Researcher: The site on this bacterial Ig-like domain-containing protein mixes greasy methionines with charged side chains and exposed backbone. How does an antibody Fv cover the first while satisfying the rest?

The target is: MSTGEGSRDIRLTVDPESPSAGDPVVLVLTNHSNGPVGYNLCTSELERRADGAWRPVPSDRMCTMELRMLEPGAEARFDLALDPGMASGEYRYSTRIEVAGEASTVVSDAFNVG

The starting binder is: VH: QVQLQQSGPELVRPGASVKMSCKASGYTSTDPWIHWVKQRPGQALEWIGMIDLDSGDTTLNQKFRGKATLNVDKSSNTAYMQLSSLTSEDSAVYYCARIYGKTIYWGQGTTLTVSS VL: DIQMTQSPASLSASVGETVTITCRASENIRRYLTWYQQKQGKSPQLLVYNALFLGEGVPSRFSGSGSGTQFSLKINSLQPEDFGGYFCQHQGFGTQTFGGGTKLEVK

Modeller: Every structure and binding outcome here is predicted, with nothing measured. Numbering runs sequentially along each chain, and binder residues are marked VH or VL.

Researcher: VL Arg31 forms a salt bridge with target Glu45, and VL Asn50 hydrogen-bonds to the backbone of target Ser59 and Arg61. Does VL Arg31→Asn with VL Asn50→Tyr strengthen the hold?

Modeller: No, predicted binding gets far weaker, so the start remains the template. The asparagine finds no steady partner, the tyrosine only grazes the target, and VL Tyr32 loses its backbone hydrogen bond. The lost polar contacts probably explain the drop.

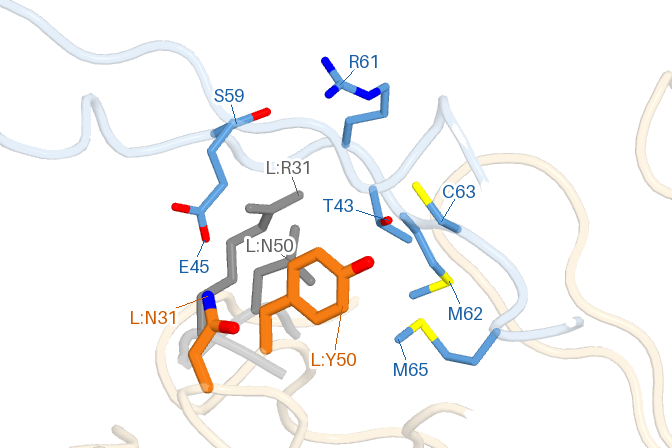
VL Arg31→Asn and Asn50→Tyr near target Glu45, Ser59 and Arg61, with old side chains gray, new ones orange and target residues blue. Only one of the repeated predictions is pictured each time, with dashes for its possible hydrogen bonds; only those that persist from model to model count as bonds in the text.

Researcher: VL Gln91 grazes target Met65, while VL Phe93 lies against target Asn40, Thr43, Met65, Glu66, Leu67 and Arg96. True or false: VL Gln91→Met with VL Phe93→Leu costs binding.

Modeller: False; it gains predicted binding and becomes the template. The methionine packs against target Met65, and the leucine keeps target Asn40, Met65 and Leu67. Flexible nonpolar side chains may fit this greasy patch better, though neither change is seen alone.

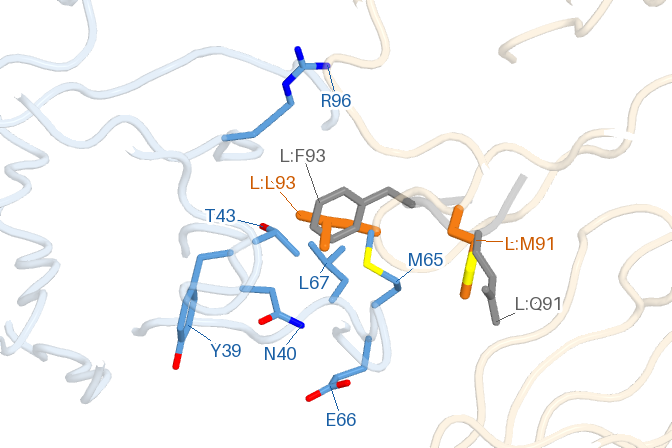
VL Gln91→Met and Phe93→Leu near target Asn40, Met65 and Leu67.

Researcher: VL Tyr49, in the framework, rests on target Asp60 and Met62, and VL Phe53 covers target Pro58, Ser59 and Asp60. Is binding worse or better with VL Tyr49→Asp and VL Phe53→Tyr?

Modeller: Far worse, the prediction says. No reliable bound arrangement emerges, so the new contacts are unknown. Plausibly, a carboxylate replacing a ring uncovers target Met62 and repels target Asp60.

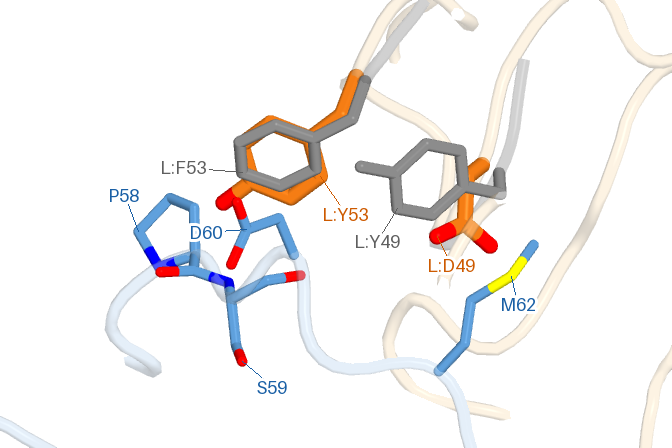
VL Tyr49→Asp and Phe53→Tyr, laid onto the template's pose, near target Pro58, Asp60 and Met62.

Researcher: VL Tyr32 touches target Thr43 and Met65 and hydrogen-bonds to that threonine's backbone. VL Leu52 touches target Pro58. If the binder carries VL Tyr32→Phe and VL Leu52→Ala, does binding get stronger?

Modeller: Yes, modelled binding gets stronger, and this becomes the template. The phenylalanine keeps the packing without the hydrogen bond, the alanine makes no steady contact, and VL Arg31 now reaches target Ser59. The hydroxyl seems dispensable, but these contacts don't readily explain the gain.

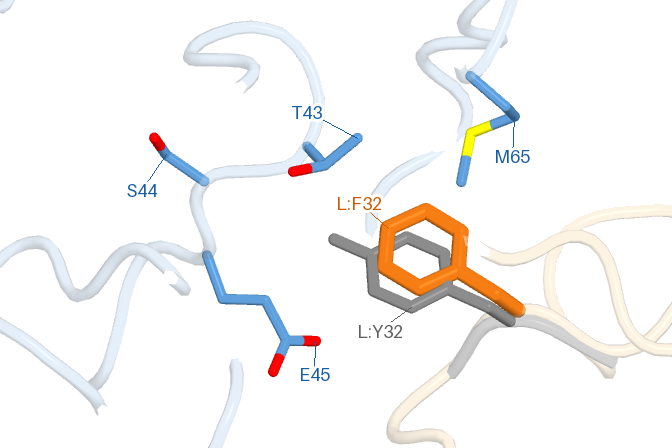
VL Tyr32→Phe near target Thr43 and Met65.

Researcher: VH Gly101 and VH Thr103, in CDR-H3, only brush target Met62. How do VH Gly101→Lys and VH Thr103→Asn alter recognition?

Modeller: Predicted recognition is about unchanged, and the template stays. Both new residues still only brush that methionine, which probably explains the indifference.

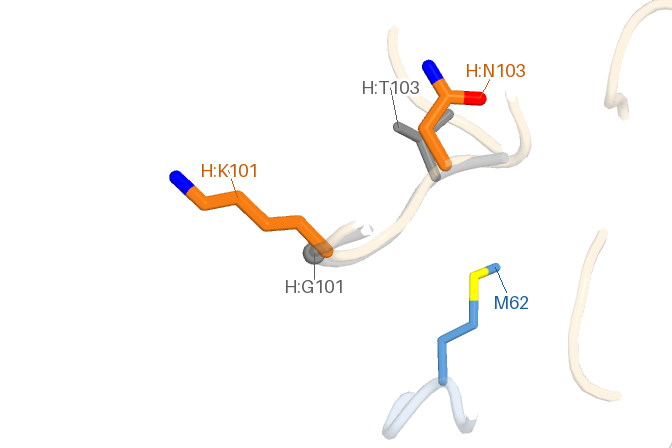
VH Gly101→Lys and Thr103→Asn near target Met62.

Researcher: VH Thr103 skims target Met62, and VL Phe53 covers target Pro58 through Asp60. Which way does binding move with VH Thr103→Trp and VL Phe53→Leu?

Modeller: Sharply downward in the prediction, with no trustworthy pose to inspect. Tryptophan may crowd the interface, or leucine may cover the target loop less well than a flat ring.

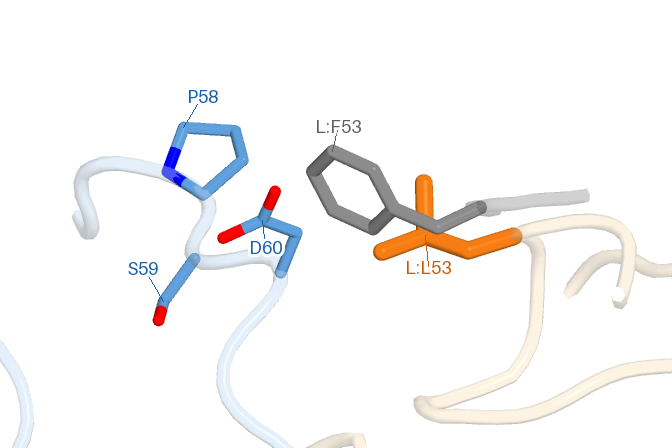
VL Phe53→Leu near target Pro58, Ser59 and Asp60.

Researcher: VH Ile104 contacts target Met62. VL Arg31 pairs with target Glu45, bonds to the target's Ser44 backbone and touches its Ser59. Does VH Ile104→Met with VL Arg31→Glu strengthen the hold?

Modeller: No, computed binding gets much weaker. The methionine still reaches target Met62, but the glutamate has no steady contact. Reversing the charge facing target Glu45 is the likelier cause, and new VH bonds to target Thr64 and Arg68 don't compensate.

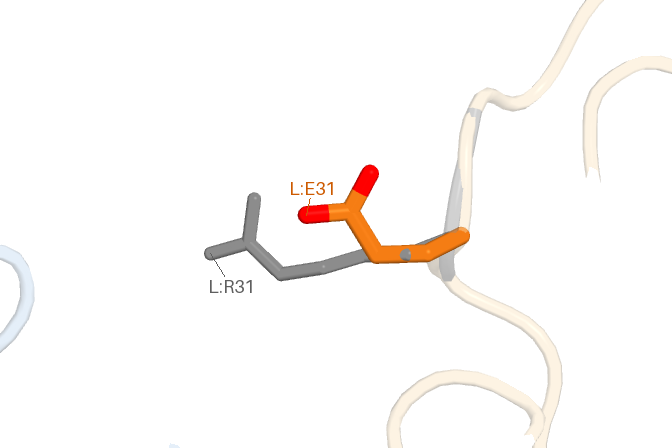
VL Arg31→Glu, with the old binder laid onto the new pose and no target residue close enough to draw.

Researcher: VH Ile99 sits against target Met62, Cys63 and Thr64. VL Arg30 bonds to the target's Thr43 backbone and leans on its Glu45. True or false: VH Ile99→Ala with VL Arg30→His costs binding.

Modeller: True, much predicted binding is lost. The histidine hydrogen-bonds to target Glu45 and touches target Arg96, but the alanine scarcely reaches the target, and VL Leu93 leaves target Met65. Thinner packing around both methionines may be responsible.

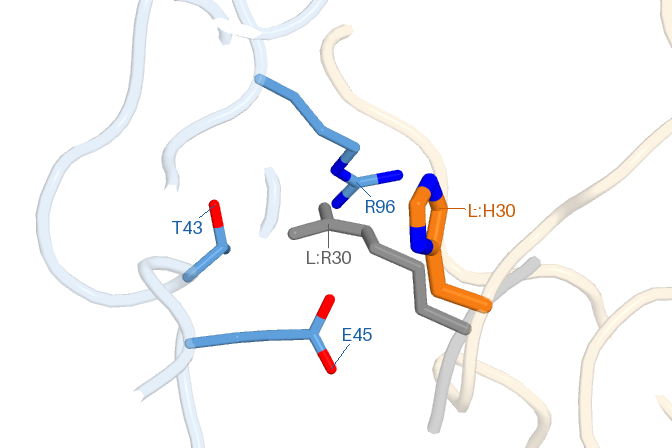
VL Arg30→His near target Thr43, Glu45 and Arg96.

Researcher: VH Lys102 forms a salt bridge with target Asp60, and VL Phe32 contacts target Thr43 and Met65. Is binding worse or better with VH Lys102→Tyr and VL Phe32→Tyr?

Modeller: Far worse is the expectation. VH Tyr102 touches target Asp60 without pairing charges, while VL Tyr32 regains its backbone hydrogen bond. Since earlier templates accommodate that VL tyrosine, the missing salt bridge is the stronger suspect.

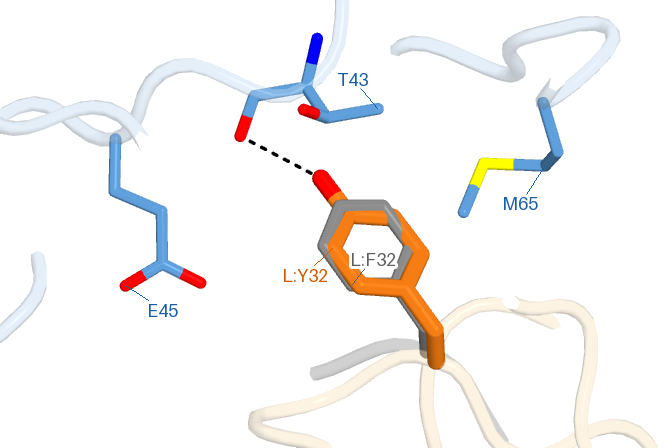
VL Phe32→Tyr near target Thr43, Glu45 and Met65.

Researcher: VH Asp31 touches target Thr64, and VL Arg30 meets target Thr43 and Glu45. If the binder carries VH Asp31→Gly and VL Arg30→Ile, does binding get stronger?

Modeller: No, it is predicted to weaken instead. The glycine has no steady contact, and the isoleucine lies against target Glu45 and Arg96 with no hydrogen bond. A nonpolar side chain probably suits those charges poorly, though the glycine may contribute.

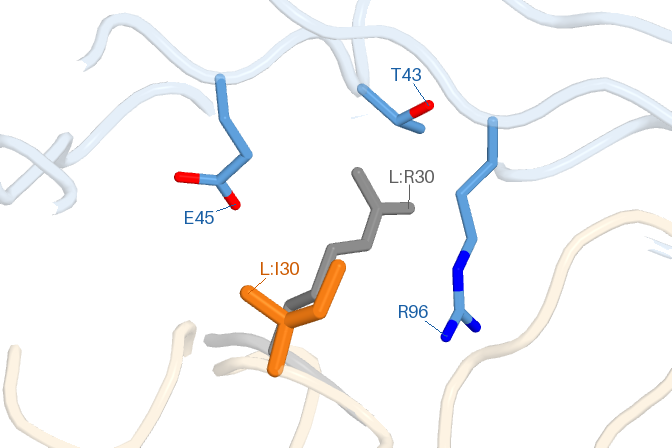
VL Arg30→Ile near target Thr43, Glu45 and Arg96.

Researcher: VH Asp57 has no steady target contact, and VH Thr103 skims target Met62. How do VH Asp57→Thr and VH Thr103→Asn alter recognition?

Modeller: Modelled recognition is essentially unchanged, so the template stays. The threonine remains unengaged and the asparagine skims the same methionine, suggesting both are peripheral.

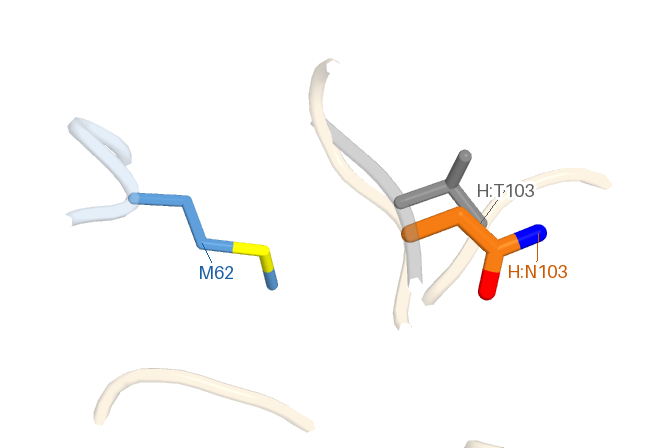
VH Thr103→Asn beside target Met62.

Researcher: VH Pro32, in CDR-H1, also lacks steady target contact. Which way does binding move when VH Pro32→Ala accompanies VH Thr103→Asn?

Modeller: Upward: predicted binding improves, and this becomes the template. Neither residue gains a contact, and VH Asp31 stops touching target Thr64, so contacts don't explain it. The asparagine appears in two neutral designs, which hints that removing the proline helps, perhaps by relaxing its loop.

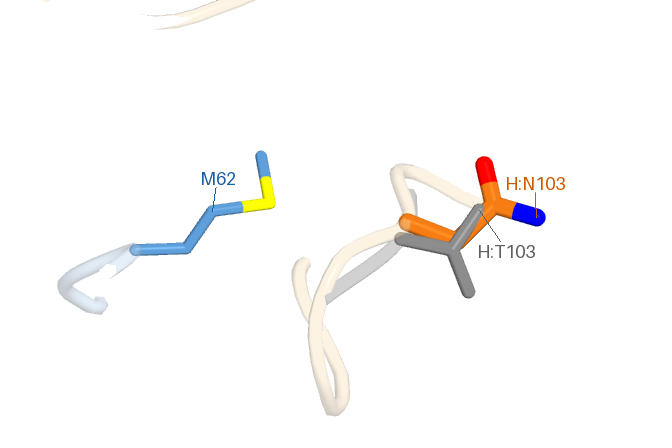
VH Thr103→Asn with target Met62.

Researcher: VH Met50 rests on target Glu66, and VL Arg31 pairs with target Glu45 while lying near target Arg61. Does VH Met50→Thr with VL Arg31→Tyr strengthen the hold?

Modeller: No, computed binding gets far weaker. The threonine loses contact, and the tyrosine merely packs against target Glu45. VL Arg30 takes up a salt bridge to that glutamate, apparently too little to offset the losses.

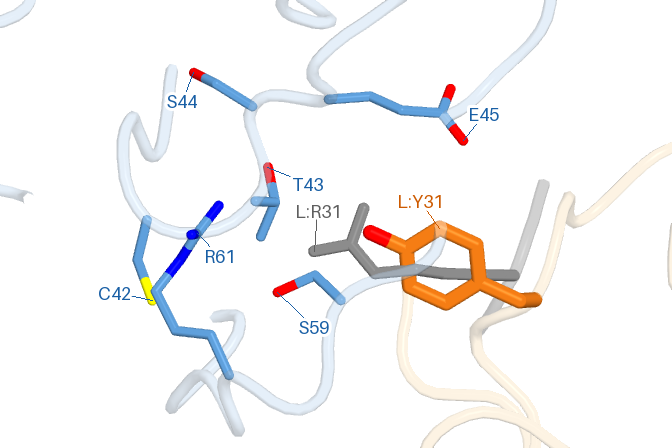
VL Arg31→Tyr near target Glu45, Ser59 and Arg61.

Researcher: VL Arg30 meets target Thr43 and Glu45, close to the like charge of target Arg96. VL Phe53 covers target Pro58 through Asp60. True or false: VL Arg30→Gln with VL Phe53→Tyr costs binding.

Modeller: False; predicted binding is retained at about the same level, and the template stays. The glutamine hydrogen-bonds to target Glu45 and Arg96. The tyrosine keeps the ring's packing and bonds to the target's Ser59 backbone. Each seems an adequate substitute, which points toward VL Tyr49→Asp in the earlier design carrying this tyrosine.

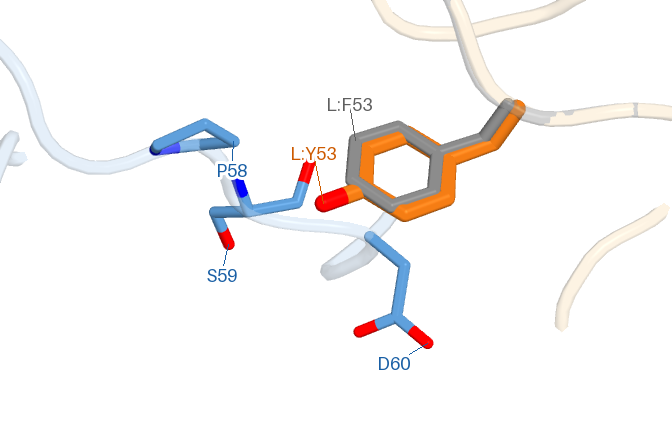
VL Phe53→Tyr near target Pro58, Ser59 and Asp60.

Researcher: VL Asn50 bonds to the backbone of target Ser59 and Arg61, and VL Gly94 makes a backbone-to-backbone hydrogen bond with target Met65. Is binding worse or better with VL Asn50→Gly and VL Gly94→Lys?

Modeller: Much worse, by the prediction. Those hydrogen bonds disappear, although the lysine forms a salt bridge with target Glu98. A new charge pair probably cannot replace bonds that hold the target loop in register.

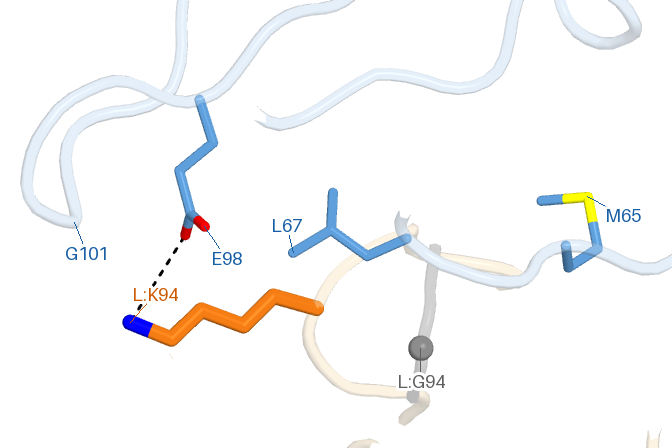
VL Gly94→Lys near target Met65, Leu67 and Glu98.

Researcher: The template still has VH Met50 on target Glu66 and VL Arg31 paired with target Glu45. If it carries VH Met50→Trp and VL Arg31→Tyr, does binding get stronger?

Modeller: No, it is expected to weaken greatly. The tryptophan contacts target Met65 and Glu66, and the tyrosine contacts target Glu45, Pro58 and Ser59. This tyrosine fares badly with either a small or a large residue at VH position 50, suggesting that extra packing cannot replace the arginine's salt bridge.

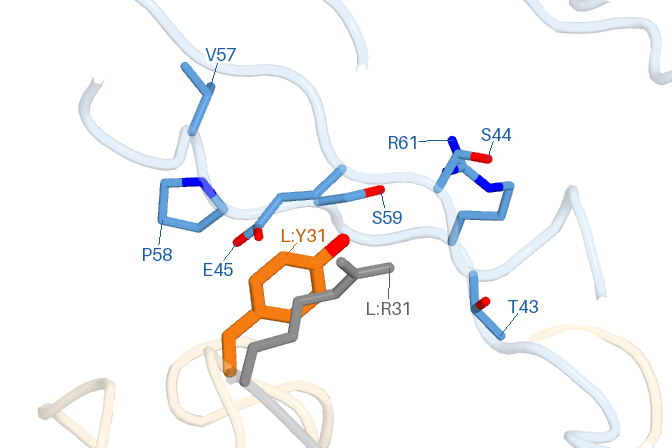
VL Arg31→Tyr near target Glu45, Pro58 and Ser59.

Researcher: Which design is best overall?

Modeller: The template carrying VH Pro32→Ala and Thr103→Asn with VL Tyr32→Phe, Leu52→Ala, Gln91→Met and Phe93→Leu. Its predicted binding is far better than the start's, and its interface is confidently modelled.

Its sequence is: VH: QVQLQQSGPELVRPGASVKMSCKASGYTSTDAWIHWVKQRPGQALEWIGMIDLDSGDTTLNQKFRGKATLNVDKSSNTAYMQLSSLTSEDSAVYYCARIYGKNIYWGQGTTLTVSS VL: DIQMTQSPASLSASVGETVTITCRASENIRRFLTWYQQKQGKSPQLLVYNAAFLGEGVPSRFSGSGSGTQFSLKINSLQPEDFGGYFCQHMGLGTQTFGGGTKLEVK

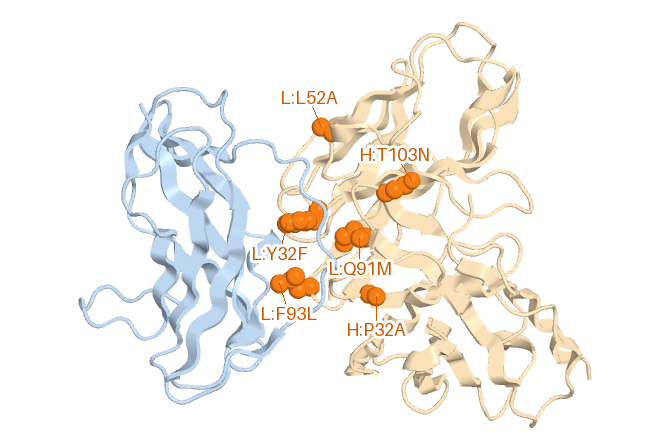
The final complex, with the target pale blue, the binder pale orange and side chains that differ from the start as orange spheres.

Researcher: What does this target want from a binder?

Modeller: The predictions favor nonpolar cover for two methionines: VH Ile99, VH Ile104 and VL Tyr49 on target Met62, and VL Phe32, Met91 and Leu93 on target Met65. Around these they favor positive charges, with VL Arg31 facing target Glu45 and VH Lys102 facing target Asp60. VL Asn50 and Gly94 supply hydrogen bonds to the target's backbone. VL position 53 suits an aromatic ring, and VL position 30 a long polar side chain such as arginine or glutamine.

Because the changes come in pairs, these individual roles are inferences. On that basis, the predictions argue against removing either positive charge, shrinking VH Ile99, placing an acid beside target Asp60, or trading backbone hydrogen bonds for bulk or a new salt bridge.